The target is a GGDEF domain-containing protein from Aeromonas caviae.

Target sequence: MKQAILKGLGLLNTKIDKLHTDSHTDPMTGLFNRRAMQQMLDEYEAERQPLTVIALDIDHFKAINDRFGHDVGDAVIVSLATLMQQDLRSDAALCRSGGEEFLLLLPGVSLAQAQKIAERLRTRVASHDMEVAGHITISLGVAHWGADATSIAAVLKEADKALYDAKSQGRNCVVVALG

Starting binder sequence: SELEETFAELDKVLAELEKIYAEADFDDPDADISKEDYELLLSIFKNTFSLFKNKGPFMAKWNYKRNLKKIKRIANQ

Here is the predicted structure of the unmutated complex.
């Protein structure tokens, strides 16, 4: 019985890989792009899978580009993507949602656990030497969707507002959305 | 088409796996997998295949990958 179901799953995966296209990743970072992000969010909403989202942005990114040039700014984006992927849960998804904007999707993770994850990411980035750009920081906004009557779209807006508040509070900090 | 042939092949595999489930004696001391673990793997197959048909290979691969830890755990028992 066991070998039959495992063989079936293997065949399914092989058939999927033959037809897979790479229209769902950001070519600079290899992260999921906005299209992939939206498809995953639609599926979590359809499944009624509770999740926490972390919206984040590179602090003073325009100043990095202005001072060091766009090549250095791109290197910072790539280094940040690599740094954030370290020790990431296998069921988590890291997305580049904009130029210097990222979204982390955490299915089944509580708001309290996600706040700890966000703080760990913030500290790791702040302590990392980006070489030419030196030490940079990120600001993070955290919001939770409890699979209730609210939409995931509303929770994304709450995360964006929390991120805006983090920037207003002096940057290099985590703000949790008020539910 | 090649896609239709692929789905027809996978439909046959699913039917075979469902037949094994319906006919199996999971209480047999020689059973190599629990009922719960077979049901979990079968649900992963069904959900992944449904995504493949309805939403394309990216969403199917994503669903397979997010379940890979569970698949490997059962495979290694």
């Amino acid at each position: 019985m066991k070998q039959a179901i495992l063989k079936g799953l293997g065949l399914l995966n092989t058939k999927i890989d033959k037809l897979h296209t790479d229209s769902h990743t950001d070519p600079m970072t290899g992260l999921f792009n906005r299209r992939a992000m939206q498809q995953m969010l639609d599926e979590y909403e359809a499944e009624r899978q509770p999740l926490t989202v972390i919206a984040l942005d590179i602090d003073h990114f325009k100043a990095i580009n202005d001072r060091f040039g766009h090549d250095v700014g791109d290197a910072v984006i790539v280094s940040l993507a690599t740094l954030m992927q370290q020790d990431l849960r296998s069921d988590a998804a890291l997305c580049r949602s904009g130029g210097e904007e990222f979204l982390l999707l955490l299915p089944g993770v509580s708001l309290a656990q996600a706040q700890k994850i966000a703080e760990r990411l913030r500290t790791r980035v702040a302590s990392h030497d980006m070489e030419v750009a030196g030490h940079i920081t990120i600001s993070l906004g955290v919001a939770h969707w409890g699979a209730d009557a609210t939409s995931i779209a509303a929770v994304l807006k709450e995360a964006d507002k929390a991120l805006y508040d983090a920037k207003s509070q002096g940057r290099n900090c985590v703000v949790v959305a008020l539910g | 088409s090649e896609l239709e042939e692929t789905f027809a092949e996978l439909d046959k595999v699913l039917a075979e796996l469902e037949k094994i489930y319906a006919e199996a004696d999971f209480d047999d001391p020689d059973a190599d997998i629990s009922k719960e673990d077979y049901e979990l793997l079968l649900s992963i197959f069904k959900n992944t295949f449904s995504l493949f048909k309805n939403k394309g290979p990216f969403m199917a691969k994503w669903n397979y990958k997010r379940n890979l830890k569970k698949i490997k755990r059962i495979a290694n028992q």

All structures and binding outcomes described here are computed predictions, not measurements.

Binder residue I33, in a loop, rests against the target's M1 and K2. What does I33V do?

Prediction: Binding is expected to stay about the same. V33 keeps both contacts, so a smaller branched side chain seems sufficient, although the binder's A75 loses its backbone hydrogen bond to K2.

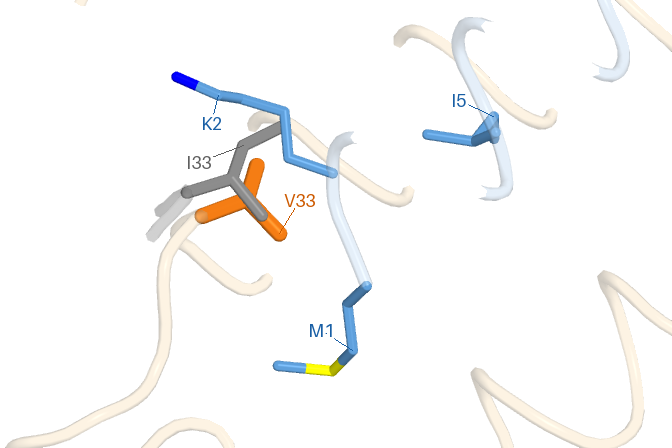
I33V beside target M1, K2 and I5, with the old side chain gray, the new one orange and target residues blue. In every panel, a dashed line is a polar contact in that particular model; some don't hold up in repeat predictions, and the text doesn't count them.

In the binder's second helix, Y38 packs against target M1 and I5. How does Y38F fare?

Prediction: The variant is expected to bind about equally well. F38 meets the same nonpolar residues, suggesting that the hydroxyl adds little.

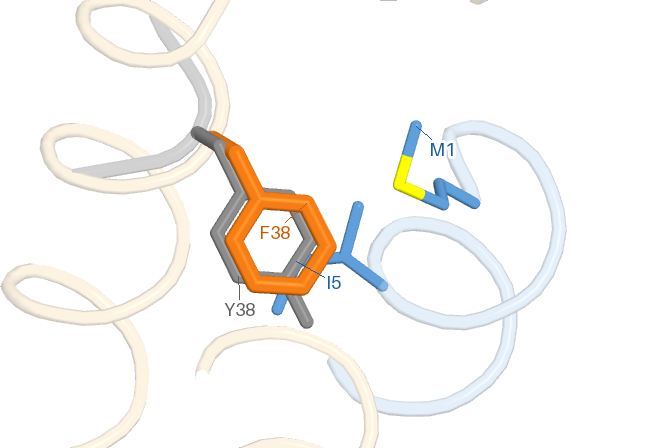
Y38F with target M1 and I5.

Y64, in the binder's third helix, lies against target L9 and N13. What follows from Y64S?

Prediction: No real change in binding is expected. S64 gives up the packing and hydrogen-bonds to N13, while the binder's K61 loses its own bond to that residue. The ring appears dispensable.

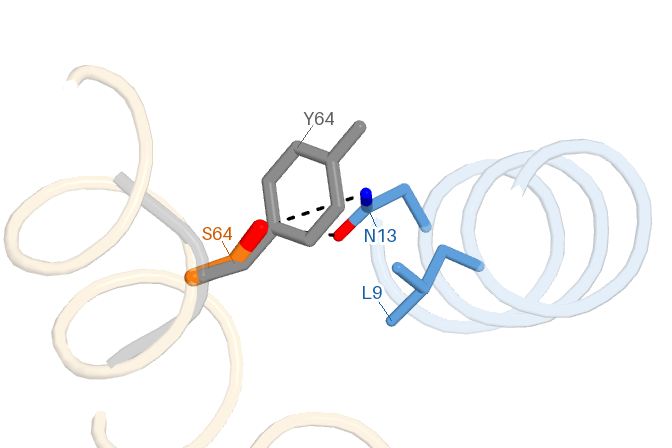
Y64S with target L9 and N13.

The binder's second helix also touches target I5 through L42. Does L42I make a difference?

Prediction: Expected binding is much as before. I42 still contacts I5, which seems to accept either shape of nonpolar side chain.

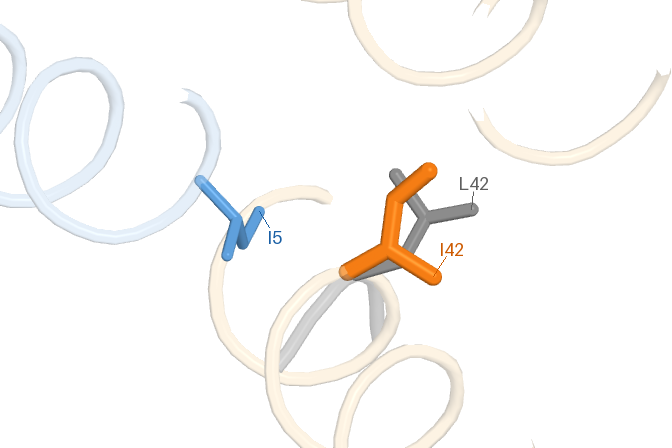
L42I with target I5.

In the binder's first helix, E2 has no steady target contact and E9 forms a salt bridge with target K15. What about E2Q+E9R?

Prediction: This step is expected to leave binding about level. Q2 makes no lasting contact either, and R9 lies against target L11. The lost salt bridge may be worth little, or the new packing may offset it.

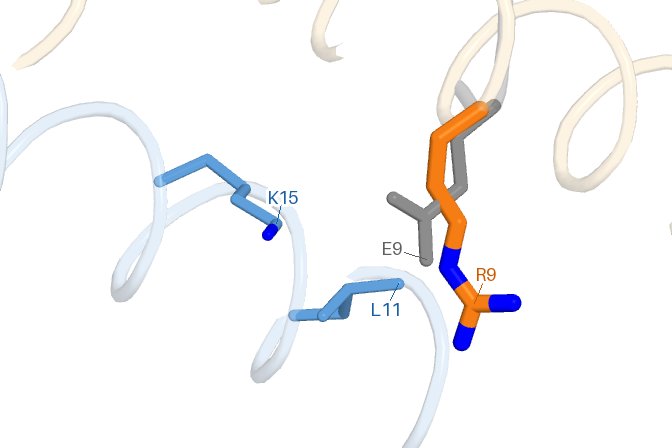
E9R with target L11 and K15.

Binder loop residue A24 touches target M1, and L41 in the second helix touches target I5 and L9. What comes of A24T+L41I?

Prediction: The pair is expected to bind much like the best design so far. Both replacements keep their partners, while the binder's I44 gains target L9 and its F26 leaves M1. This nonpolar patch apparently tolerates modest repacking.

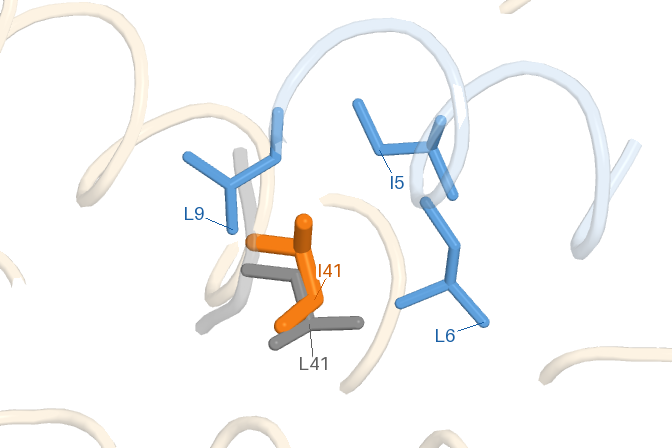
L41I with target I5, L6 and L9.

K55, in the binder's second helix, only grazes target Q39. What is the effect of K55S?

Prediction: Binding is expected to hold steady. S55 is just as marginal, which probably explains the result, though the binder's M59 picks up target M40.

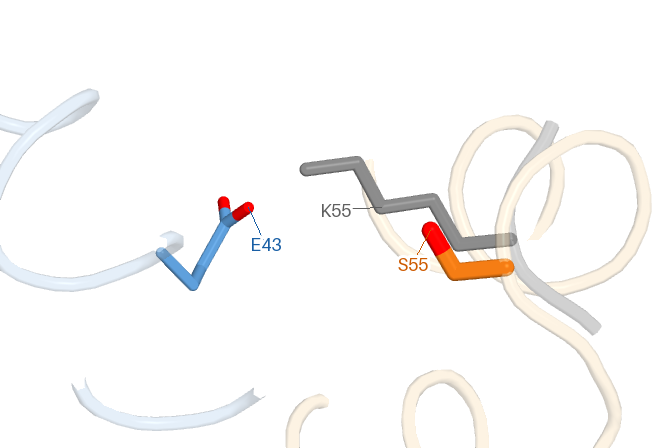
K55S with target E43.

Binder E9 pairs with target K15, while L51 in the second helix hardly reaches target E43. How does E9P+L51F compare?

Prediction: This is expected to be a stronger binder, and it becomes the best design so far, carrying both replacements forward. P9 has no steady target contact, F51 packs against E43, and the binder's Y64 leaves target L9. The larger ring may fill space beside E43, but neither replacement is tested alone, so the credit cannot be assigned.

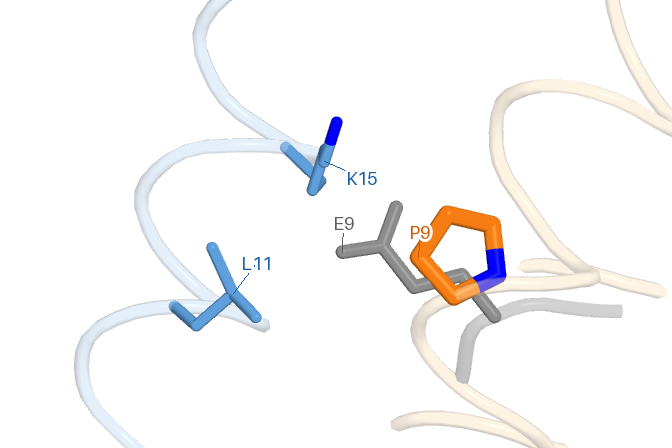
E9P with target L11 and K15.

R66, in the binder's third helix, forms a salt bridge with target E47. What happens with R66H?

Prediction: A much weaker binder is expected. H66 sits against target D91 instead. The binder's W62 loses target E43 and Y44, while its F58 gains target H20 and Q39. Histidine is shorter and mostly uncharged, so it probably cannot hold E47, and the neighboring packing shifts.

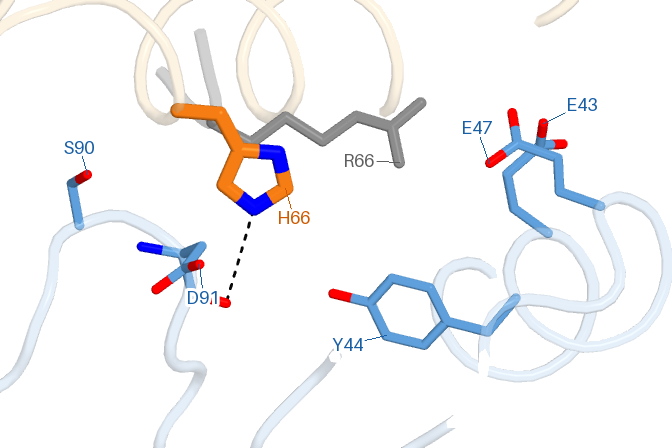
R66H with target E43, Y44, E47, S90 and D91.

In the binder's third helix, P57 now touches target L19 and Y64 touches target N13. Where does P57Y+Y64M lead?

Prediction: The result is expected to be a weaker binder. Y57 trades L19 for target I16 and T21, M64 touches target L9, L12 and N13, and the binder's R66 gains target D91. These added contacts do not explain the decline. Since position 64 tolerated serine earlier, the bulky tyrosine in place of proline is a suspect, though unproven.

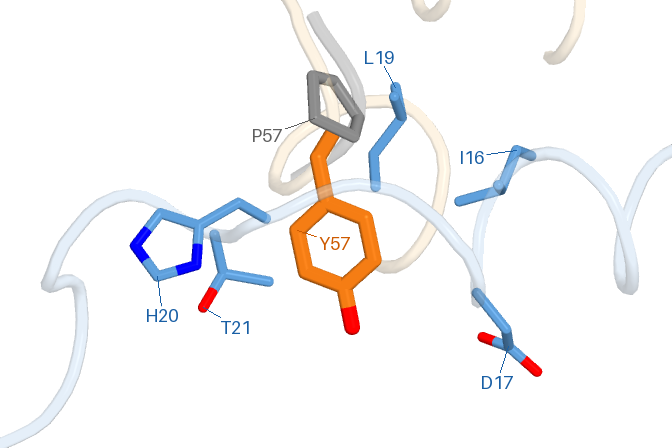
P57Y with target I16, D17, L19, H20 and T21.

I20, in the binder's first helix, packs against target M1. What does I20T bring?

Prediction: Binding is expected to be essentially unchanged. T20 still reaches M1, perhaps helped by its similar branched shape. The binder's L41 gains target L6, while its L17 and L42 lose target A4 and I5, respectively.

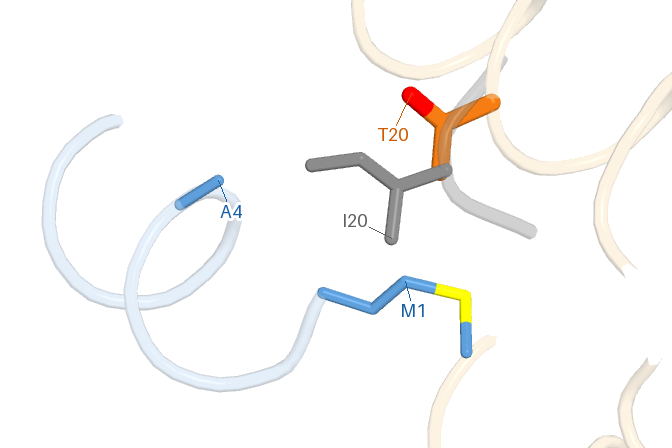
I20T with target M1 and A4.

L17 in the binder's first helix touches target A4 and I5, and A60 in its third helix touches target I16. How does L17V+A60K turn out?

Prediction: It is expected to be a far weaker binder. No reliable bound arrangement emerges, so new contacts cannot be described. Valine may leave a gap, or a long, charged lysine may crowd the space beside I16, but this step cannot separate the two.

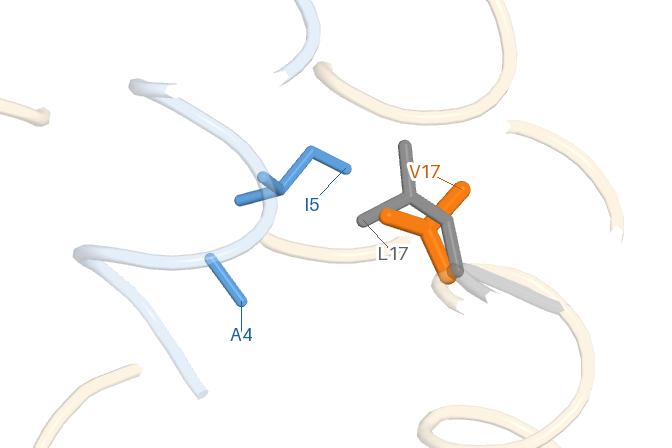
L17V, overlaid on the earlier design's pose, with target A4 and I5.

Binder Y38 lies against target M1 and I5. What if the replacement is Y38H?

Prediction: Little difference in binding is expected. The smaller, more polar H38 only brushes those residues, suggesting that close packing from this position is optional.

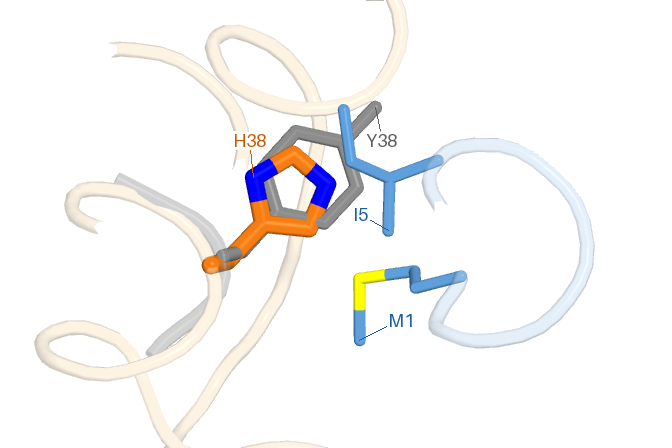
Y38H with target M1 and I5.

L3, in the binder's first helix, makes only glancing contact with target L19. Does L3F matter?

Prediction: The design is expected to be neither a stronger nor a weaker binder. F3 finds no steady partner, probably because it lies at the edge of the interface.

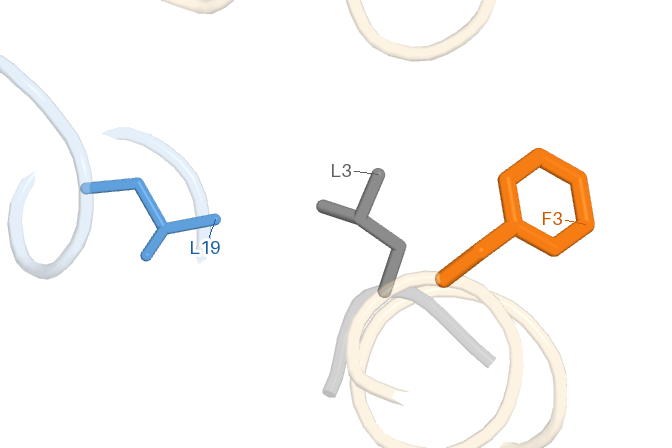
L3F with target L19.

Binder F51 packs against target E43, and binder R66 pairs with target E47. What does F51M+R66K do?

Prediction: The expectation is a much weaker binder. M51 still touches E43, but K66 leaves E47 to contact target D91 and hydrogen-bond to the backbone of target S90. The binder's K55 gains E43 and its F58 gains target H20 and Q39, while W62 again loses E43 and Y44. The resemblance to R66H suggests that positive charge alone cannot replace arginine's reach and broad hydrogen-bonding tip, although F51M may also contribute.

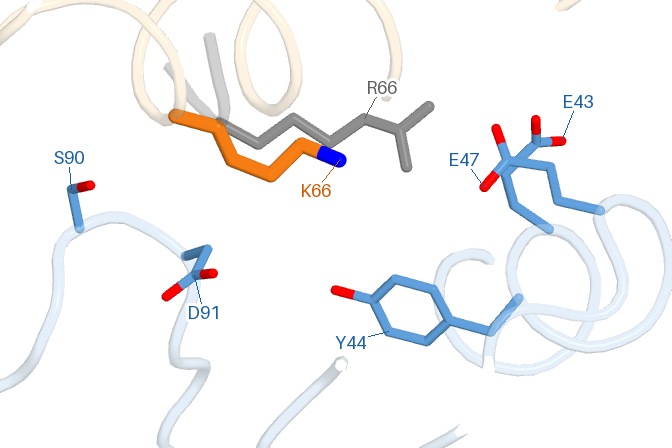
R66K with target E43, Y44, E47, S90 and D91.

Binder loop residue F26 touches target M1. K61, in the third helix, packs against target I16, hydrogen-bonds to N13 and forms a salt bridge with D17. What results from F26I+K61Q?

Prediction: Comparable binding is expected. I26 has no steady contact, Q61 hydrogen-bonds to target D17 and H20, and the binder's Y64 regains target L9. Neutral hydrogen bonds may be enough to stand in for this salt bridge.

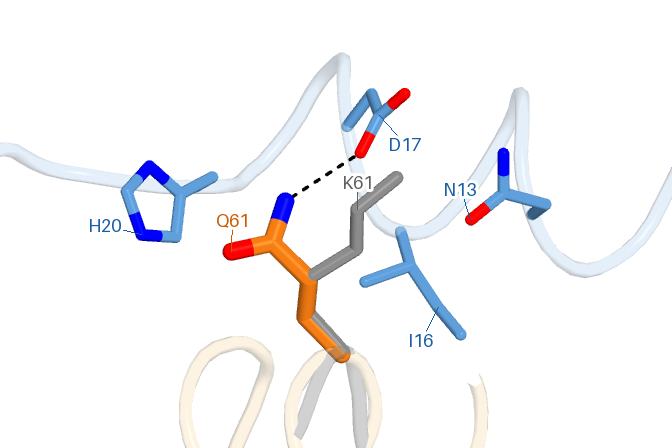
K61Q with target N13, I16, D17 and H20.

L10, in the binder's first helix, packs against target L11, L12 and K15. What is the effect of L10E?

Prediction: The variant is expected to be a stronger binder, and the replacement is kept. E10 retains L12 and K15. The binder's T6 gains a backbone hydrogen bond with K15 and its F58 gains target T21, while F52 leaves K15 and K61 loses its N13 hydrogen bond and D17 salt bridge. A negative charge near K15 may help, but no salt bridge appears between them, so the reason is uncertain.

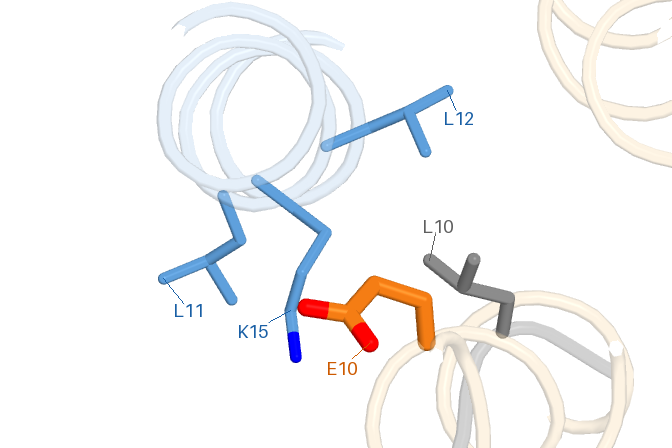
L10E with target L11, L12 and K15.

The best design overall carries E9P+L10E+L51F. It has a confidently modelled interface and is expected to be a much stronger binder than the starting design.

Final binder sequence: SELEETFAPEDKVLAELEKIYAEADFDDPDADISKEDYELLLSIFKNTFSFFKNKGPFMAKWNYKRNLKKIKRIANQ

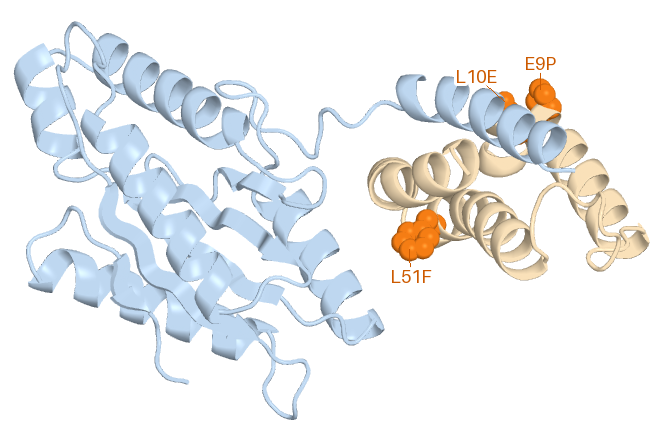
The final complex, with the target pale blue, the binder pale orange and side chains that differ from the start as orange spheres.

What does this target want from a binder?

The predictions favor nonpolar cover for the target's M1, I5, L9 and L12, supplied by binder residues including L17, I20, L41, L42 and F45. Similar side chains are tolerated at binder positions 33, 38, 41 and 42. Farther along, the binder's P57 meets target L19, F58 meets target H24, F32 and A36, and W62 meets target M40, E43 and Y44. F45, F58 and W62 are never replaced, so their importance is inferred from contacts alone.

The clearest predicted preference is for arginine at binder position 66, paired with target E47. Glutamate at position 10, near target K15, is also favored, as is proline at 9 together with phenylalanine at 51. The starting salt bridges from binder positions 9 and 61 appear expendable.

The predictions argue against histidine or, less certainly, lysine at position 66, and against the pairs L17V+A60K and P57Y+Y64M. As the latter shows, touching more of the target does not by itself improve predicted binding.